# A nanobody against a bacterial SUI1 domain-containing protein

The site on this bacterial SUI1 domain-containing protein mixes two kinds of chemistry. A helical surface offers small nonpolar side chains, while around them lie charged groups and loop backbone that prefer water or a hydrogen-bond partner. A binder has to cover the first without stranding the second. All structures and outcomes here are computed, not measured.

Target: MKRSSTGGLVYSTESGRMCPVCRQALAQCQCKSSAPAPAGDGVARVSRETKGRGGKSVTLVRGLALDPVALGVLGKQLRTACGSGGTVKDGVIEVQGDHCDRIIDTLTKSGHRAKRAGG

Starting nanobody: QVQLQESGGGLVQAGGSLRLSCAASGSIVIILFMGWYRQAPGKLRELVAAILNLGVSAYADSVKGRFTISRDNAKNTVYLQMNSLKAEDTAVYYCNALIRLEEGTRYYWGQGTQVTVSS

Computed backbone of the complex, before any changes:
Amino acid sequence: MKRSSTGGLVYSTESGRMCPVCRQALAQCQCKSSAPAPAGDGVARVSRETKGRGGKSVTLVRGLALDPVALGVLGKQLRTACGSGGTVKDGVIEVQGDHCDRIIDTLTKSGHRAKRAGG
Amino acid sequence: QVQLQESGGGLVQAGGSLRLSCAASGSIVIILFMGWYRQAPGKLRELVAAILNLGVSAYADSVKGRFTISRDNAKNTVYLQMNSLKAEDTAVYYCNALIRLEEGTRYYWGQGTQVTVSS
């Protein structure tokens, strides 16, 4: 019996490996010409959090509909603009320190839509 | 309708130089990201260089020091200056851009330009 609607593969001549962005078979991937950005409305949501019991602030950027390459480059730009360390993990840009306003300004000047979350 | 037009590819001797250009045209609100990827026969497409709207750039380790990416925002054009070319740089080079339209943000790819490094 052939199944086409489940995550489990019983047997299929067309479903080897799938593209993680468009979820088509790699031979049929259409990411070349006009793939949409990953899910979300594309508005960056910038928030401050306190990490650990030491109370250190970090600024998080979520909700950008970017692939990992573009997100990594943008993360570098934001860390440089703030003069701070940080990382990019799981679609979230983290910048050490309390930089919400500067990050929103930098994102807006670079053409992204951005807003402060939680406030 | 958005189109990316690559130019500047061709045949060059090892040690030589080429300059690739990619111009974006159409109904563009803003270009958030532009970059170059390449694909050699039998290999996956890989990042070569990328540049954000505010000028932060990133390079693959294999091309650092030899390739330089730049962009002219007034012309919606990105350039890749390729110096000290090696046989392993032979590939189809694709322009890639993340572009905000009024209806949403999408990735666009050019059709590719062949770079062949002899010897």

Numbering runs sequentially along each chain and follows no antibody scheme. Changes are always in the binder, and each round builds on, and is compared with, the best design so far.

## The CDR3 edge

Round 1 is Arg106→Ile, in CDR3, where the arginine only grazes target Ser34, Ala35 and Pro36. As far as binding the target goes, the change is predicted to be neutral, and it is not kept. The isoleucine brushes Pro36, and as the binder resettles, its Tyr107 gains target Leu66 while its Phe33 loses target Val69. The arginine's charge seems to contribute little here.

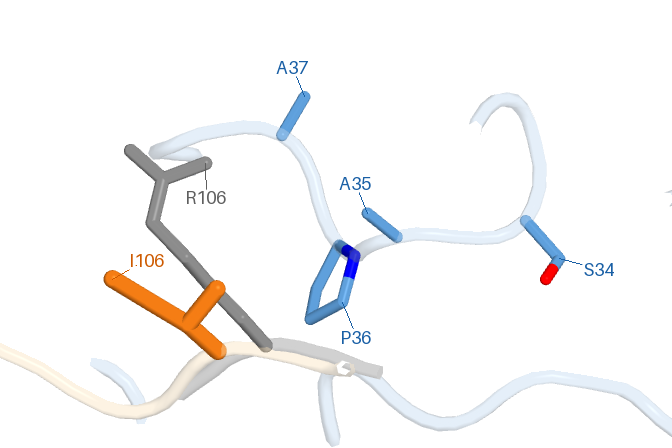
Arg106→Ile beside target Ser34 to Ala37, with the old side chain gray, the new one orange and target residues blue. Only one of the repeated predictions is pictured each time, with dashes for its possible hydrogen bonds; the text follows the consensus of the predictions, so the two can differ.

Round 2, Thr105→Ala, trims a neighbor in light contact with target Pro36 and Ala37. The variant is predicted to bind about as strongly, so the starting design stays. Alanine has no lasting target partner, and the binder's CDR2 lets go of target Lys76. The threonine's contacts are probably too slight to matter.

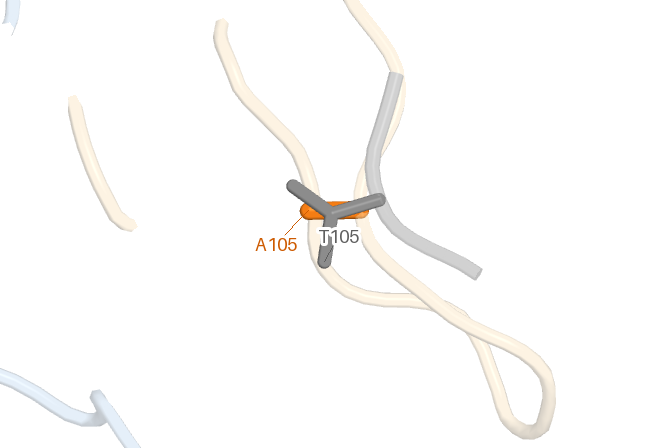
Thr105→Ala, with the old binder laid onto the new pose and no target residue near enough to draw.

## Around target Val73

Round 3 pairs Ala58→Asp/Thr105→Ile. Ala58, in CDR2, skims target Val73, and Thr105 skims Pro36 and Ala37. The variant is modelled as an improved binder and becomes the best design so far. Asp58 lightly touches target Val73 and Lys76, and Ile105 grazes target Gly42. A carboxylate near lysine may help, but neither change can be credited alone.

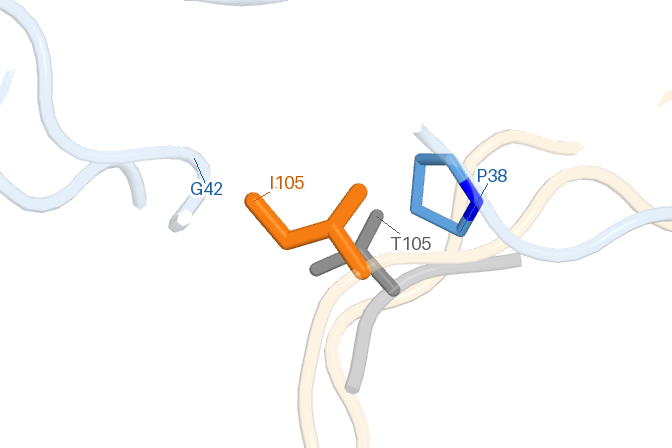
Thr105→Ile near target Pro38 and Gly42.

Round 4 is Phe33→Leu, in CDR1, where the ring rests against target Val69 and Ala70. With this change, the complex is expected to form more readily, and leucine is carried forward. It keeps Ala70 and trades Val69 for Val73. Reaching Val73 may be what helps on this nonpolar helix face.

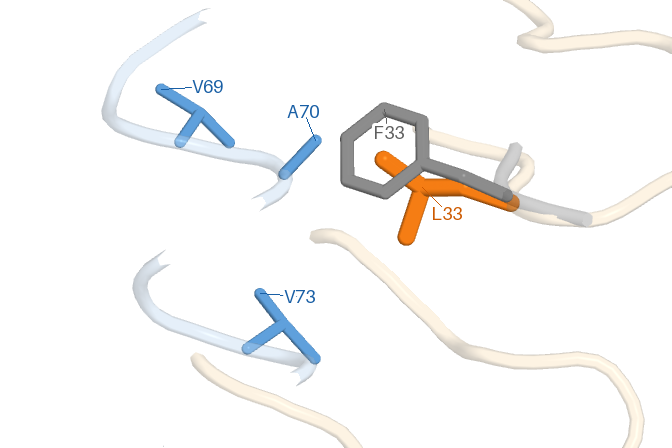
Phe33→Leu with target Val69, Ala70 and Val73.

Round 5, Asp58→Tyr, replaces the aspartate at the fringe of target Val73 and Lys76. The computed call is that binding is sharply down, so aspartate stays. Tyrosine lies against Val73, but the Lys76 contact goes, and binder Leu52 loses target Leu74. The ring probably crowds the helix while removing a favorable charge.

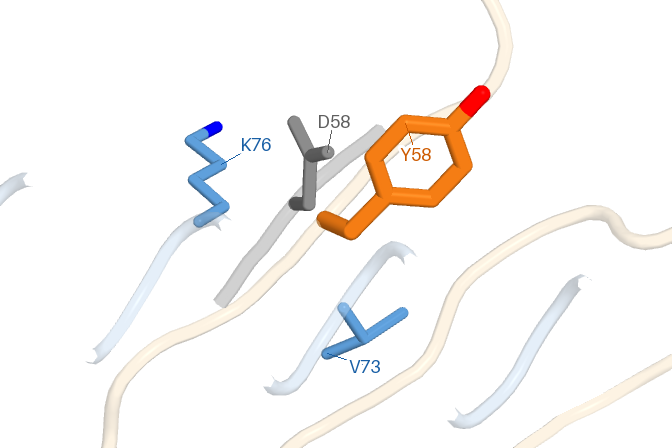
Asp58→Tyr with target Val73 and Lys76.

## The CDR3 tyrosines and their surroundings

Round 6 combines Leu32→Phe/Ala50→Gly/Tyr107→Lys. Leu32, in CDR1, sits against target Gly111 and His112, and Ala50, in CDR2, brushes Val69 and Val73. Tyr107 pairs backbones with target Ala35, touches Ala37 and hydrogen-bonds to both the side chain and backbone of Asp67. The predicted effect on affinity is strongly detrimental, and all three are dropped. The model cannot place this binder reliably, so there are no new contacts to read and no single change to blame.

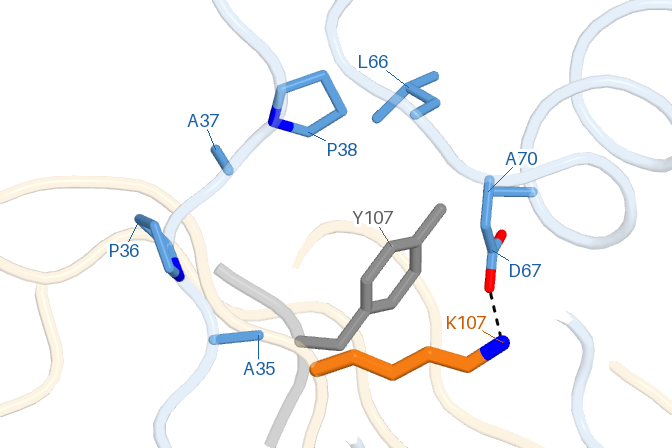
Tyr107→Lys among target Ala35 to Pro38, Leu66, Asp67 and Ala70.

Round 7, Tyr108→Gln, swaps a CDR3 ring that leans on target Ser34. For binding the target, this is predicted to be detrimental, and tyrosine stays. Glutamine finds no regular partner. Binder Trp109 picks up target Arg23, but Ile105 and Arg106 lose the hydrogen bonds they have by now formed with target Ala37 and Ser34. The ring may help hold CDR3 along this stretch.

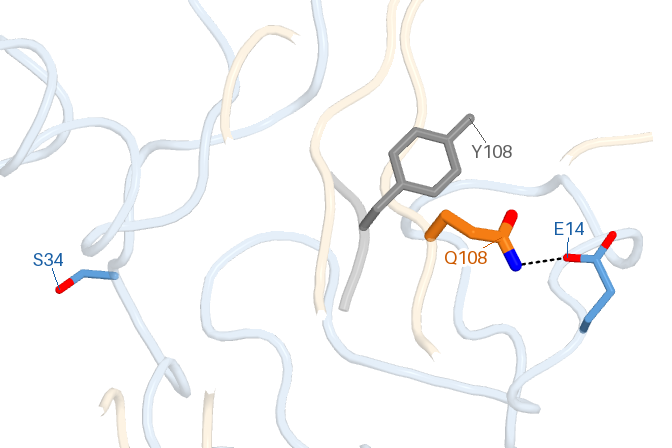
Tyr108→Gln near target Glu14 and Ser34.

Round 8 is Arg106→Tyr/Tyr107→His. Arg106 hydrogen-bonds to target Ser34 and contacts Ala35 and Pro36, while Tyr107 engages Ala35, Ala37 and Asp67. The variant is predicted to bind less strongly and is set aside. Tyr106 spreads over target Ser33 to Pro36, but His107 retains only a hydrogen bond to Asp67, and binder residues 105 and 108 lose their hold. Lost backbone pairing with nothing comparable in its place may explain the result.

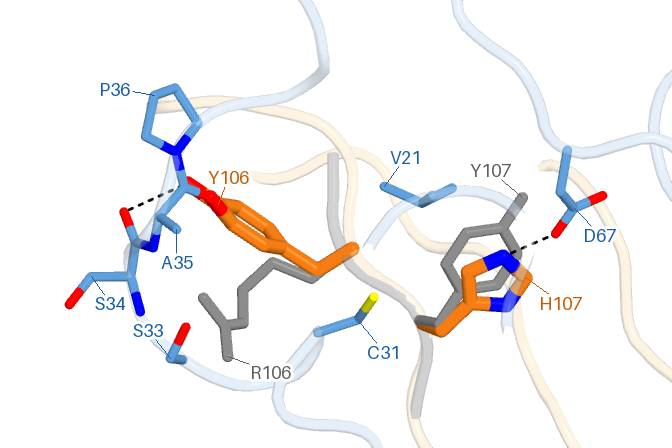
Tyr107→His and Arg106→Tyr near target Ser33 to Pro36 and Asp67, with the old binder laid onto the new pose.

## The Gly111 loop and the helices

Round 9 makes Leu32→Met/Ser57→Gln. Leu32 contacts target Gly111 and His112, and Ser57, in CDR2, hydrogen-bonds through its backbone to target Lys76. The variant is modelled as an improved binder, and both changes go forward. The new residues keep the same partners. Binder Asn53 moves its hydrogen bond from the backbone of target Ser110 to that of Lys109, and Leu52 loses target Leu74. These contacts do not explain the gain.

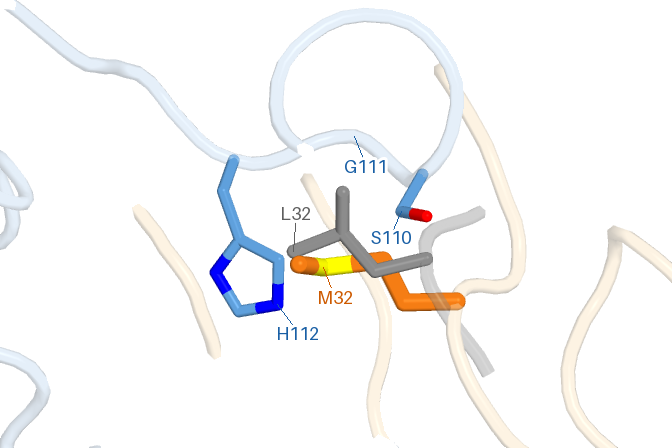
Leu32→Met beside target Ser110, Gly111 and His112.

Round 10 is Asn53→Leu/Tyr108→Asn. Asn53, in CDR2, bonds to the target Lys109 backbone and touches Ser110, while Tyr108 rests on target Ser34. The complex is expected to form less readily, so neither is kept. Leu53 still touches Ser110 but cannot make the hydrogen bond, binder Leu54 slips off Ser110, and Asn108 has no stable partner. Either change could be responsible, and losing the ring at 108 was already unfavorable in round 7.

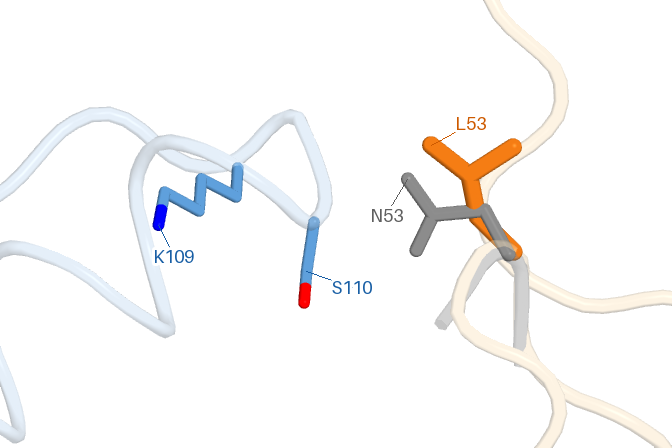
Asn53→Leu beside target Lys109 and Ser110.

Round 11, Val56→Phe, enlarges a CDR2 residue lying against target Lys76 and Gln77. The prediction is that binding is up, and phenylalanine is adopted. The ring spans Val73, Lys76, Gln77 and Thr80. Binder Ala50 closes on Val73, Asp58 meets Lys76, and Asn53 regains the Ser110 backbone. Meanwhile Leu54 loses target Gln77, and Gln57 and Tyr107 each give up a hydrogen bond. Broader cover of the helix, including the nonpolar stems of its polar side chains, probably outweighs those losses.

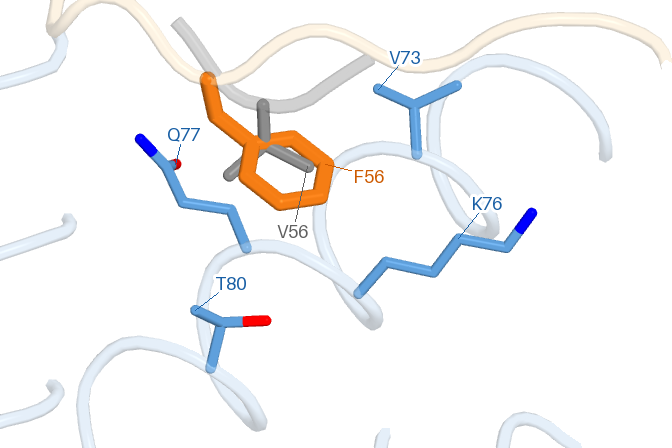
Val56→Phe with target Val73, Lys76, Gln77 and Thr80.

Round 12 pairs Ile31→Pro/Leu33→Phe in CDR1. Ile31 has no consistent target contact, and Leu33 now touches only target Ala70. The computed effect on affinity is beneficial, and both are kept. Pro31 also stays clear of the target, while Phe33 covers Ala70 and Val73. Binder Tyr107 recovers its bond to the Asp67 side chain, and Asn53 loses the one to Lys109. As in round 4, the favored residue at 33 is the one reaching Val73, though proline may also help by stiffening the loop.

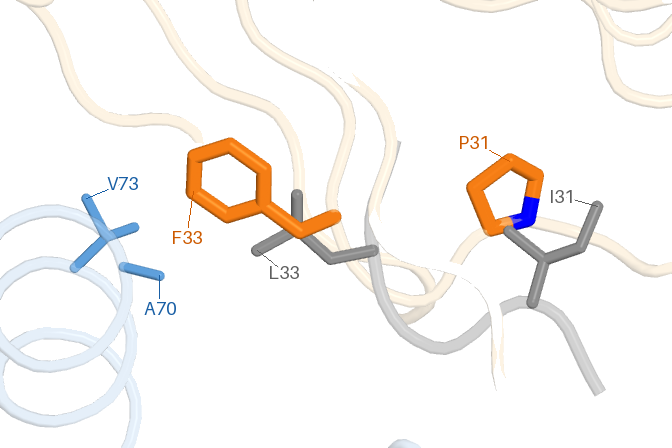
Leu33→Phe and Ile31→Pro, with target Ala70 and Val73.

Round 13, Asn53→Ser, shortens a residue that touches target Ser110 and hydrogen-bonds to its backbone. As far as binding goes, the change is predicted to be neutral, and asparagine stays. Serine keeps the bond with less surface contact, suggesting that the bond matters more than bulk.

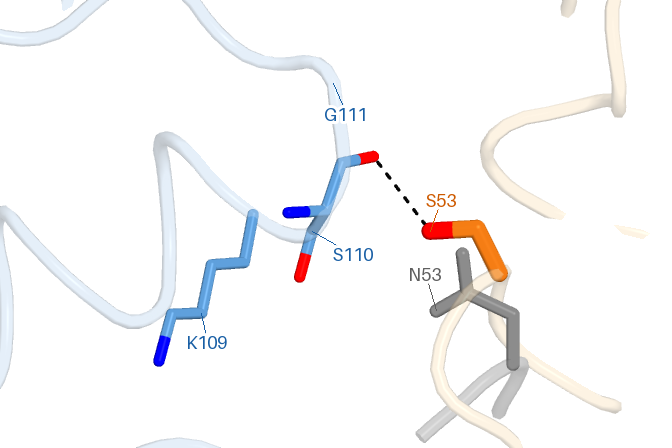
Asn53→Ser beside target Lys109, Ser110 and Gly111.

Round 14 combines Met32→Leu/Asn53→Ser/Tyr107→Ser. Met32 contacts target Gly111 and His112, Asn53 holds Ser110, and Tyr107 lies against Asp67 and hydrogen-bonds to it. The variant is predicted to bind more strongly and becomes the best design so far. Leu32 and Ser53 preserve their predecessors' contacts, while Ser107 leaves Asp67 and only grazes target Ser12. The framework gains ground: binder Leu44 and Arg45 meet target Gln24, and Trp109 meets Met18. A small residue at 107 may permit this arrangement, but it was not tested alone.

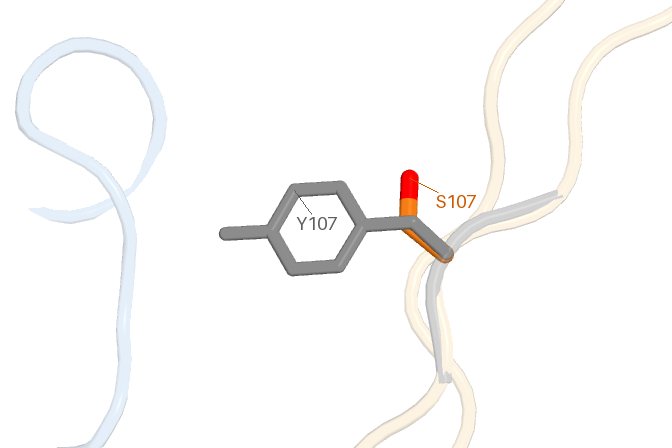
Tyr107→Ser, with the old binder laid onto the new pose and no target residue near enough to draw.

## Nonpolar side chains facing the helix

Round 15, Leu52→Ala, shrinks a CDR2 residue nestled against target Val73, Leu74 and Gln77. The variant is modelled as a compromised binder, so leucine stays. Alanine just reaches Gln77, and binder Leu44 and Arg45 lose their contacts with target Gln24 and Met18. Leucine probably fills space against the helix that a methyl group cannot.

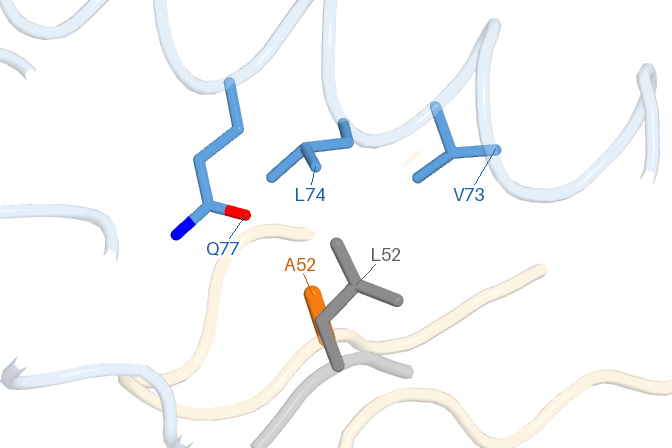
Leu52→Ala with target Val73, Leu74 and Gln77.

Round 16 is Leu98→Gly, in CDR3, where leucine makes only glancing contact with target Arg23, Leu66, Asp67 and Ala70. The complex is expected to form far less readily, and the change is dropped. Glycine has no persistent contact, and the binder docks differently. Such light contacts hardly explain the loss, so leucine may also support the shape of CDR3.

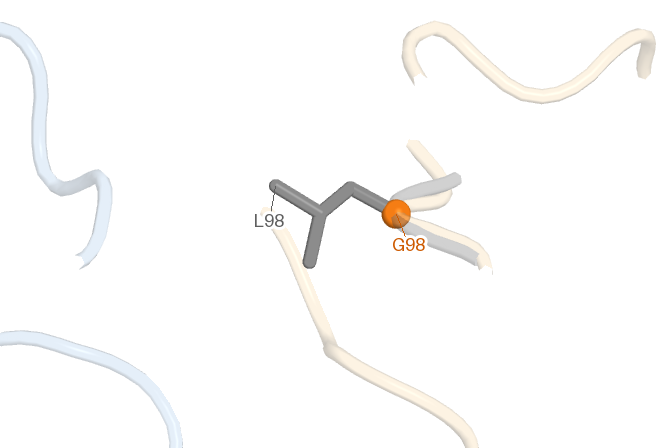
Leu98→Gly, with the old binder laid onto the new pose and no target residue near enough to draw.

Round 17, Phe33→Ile, replaces the ring covering target Ala70 and Val73. The computed call is that binding is far down, and phenylalanine stays. Isoleucine touches only Ala70. Binder Ile105 gains target Leu66, but Phe56 loses Val73, Ser53 loosens against Ser110, and Trp109 loses Met18. Isoleucine branches close to the backbone and may lack the reach that leucine and phenylalanine can each provide.

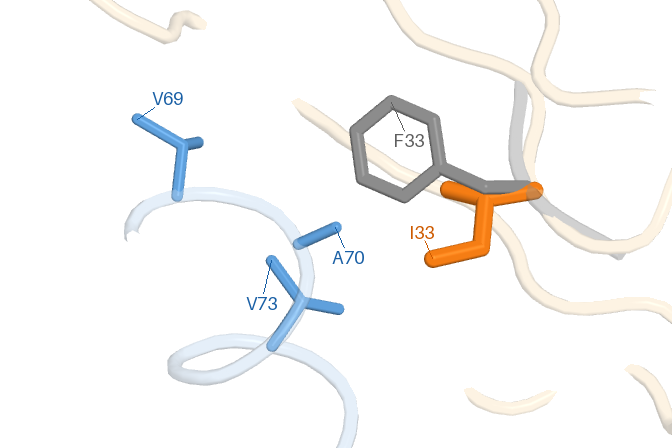
Phe33→Ile with target Val69, Ala70 and Val73.

## The whole interface

The best design overall comes from round 14. It carries Ile31→Pro/Asn53→Ser/Val56→Phe/Ser57→Gln/Ala58→Asp/Thr105→Ile/Tyr107→Ser, with positions 32 and 33 back at their starting residues. It is predicted to bind far better than the start, with a confidently modelled interface.

Final nanobody: QVQLQESGGGLVQAGGSLRLSCAASGSIVIPLFMGWYRQAPGKLRELVAAILSLGFQDYADSVKGRFTISRDNAKNTVYLQMNSLKAEDTAVYYCNALIRLEEGIRSYWGQGTQVTVSS

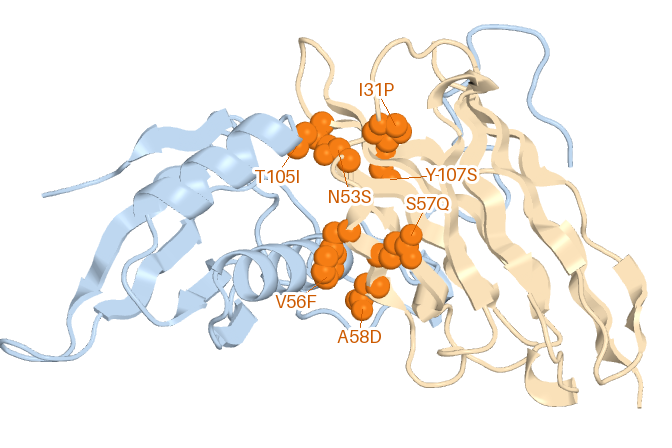
The final complex, with the target pale blue, the binder pale orange and side chains that differ from the start as orange spheres.

The predictions favor nonpolar cover of the helix around target Val73. That means a side chain at binder position 33 that reaches Val73, leucine at 52 and phenylalanine at 56. Beside them, Asp58 forms a salt bridge with target Lys76. Near the Gly111 loop, leucine or methionine suits position 32, and a small hydrogen-bonding residue, serine or asparagine, suits 53.

The favored model also uses the framework. Binder Tyr37 and CDR3's Asn96 hydrogen-bond to target Arg23, Gln39 to Gln28 and Arg45 to Gln24, while Trp109 lies against Met18 and Arg23. These binder positions were never varied. The bonds from position 107 to target Asp67 appear dispensable once this surface is engaged.

The predictions disfavor isoleucine at 33, alanine at 52, tyrosine at 58 and glutamine in place of Tyr108. They also argue strongly against glycine at 98, even though leucine there makes little direct contact with the target.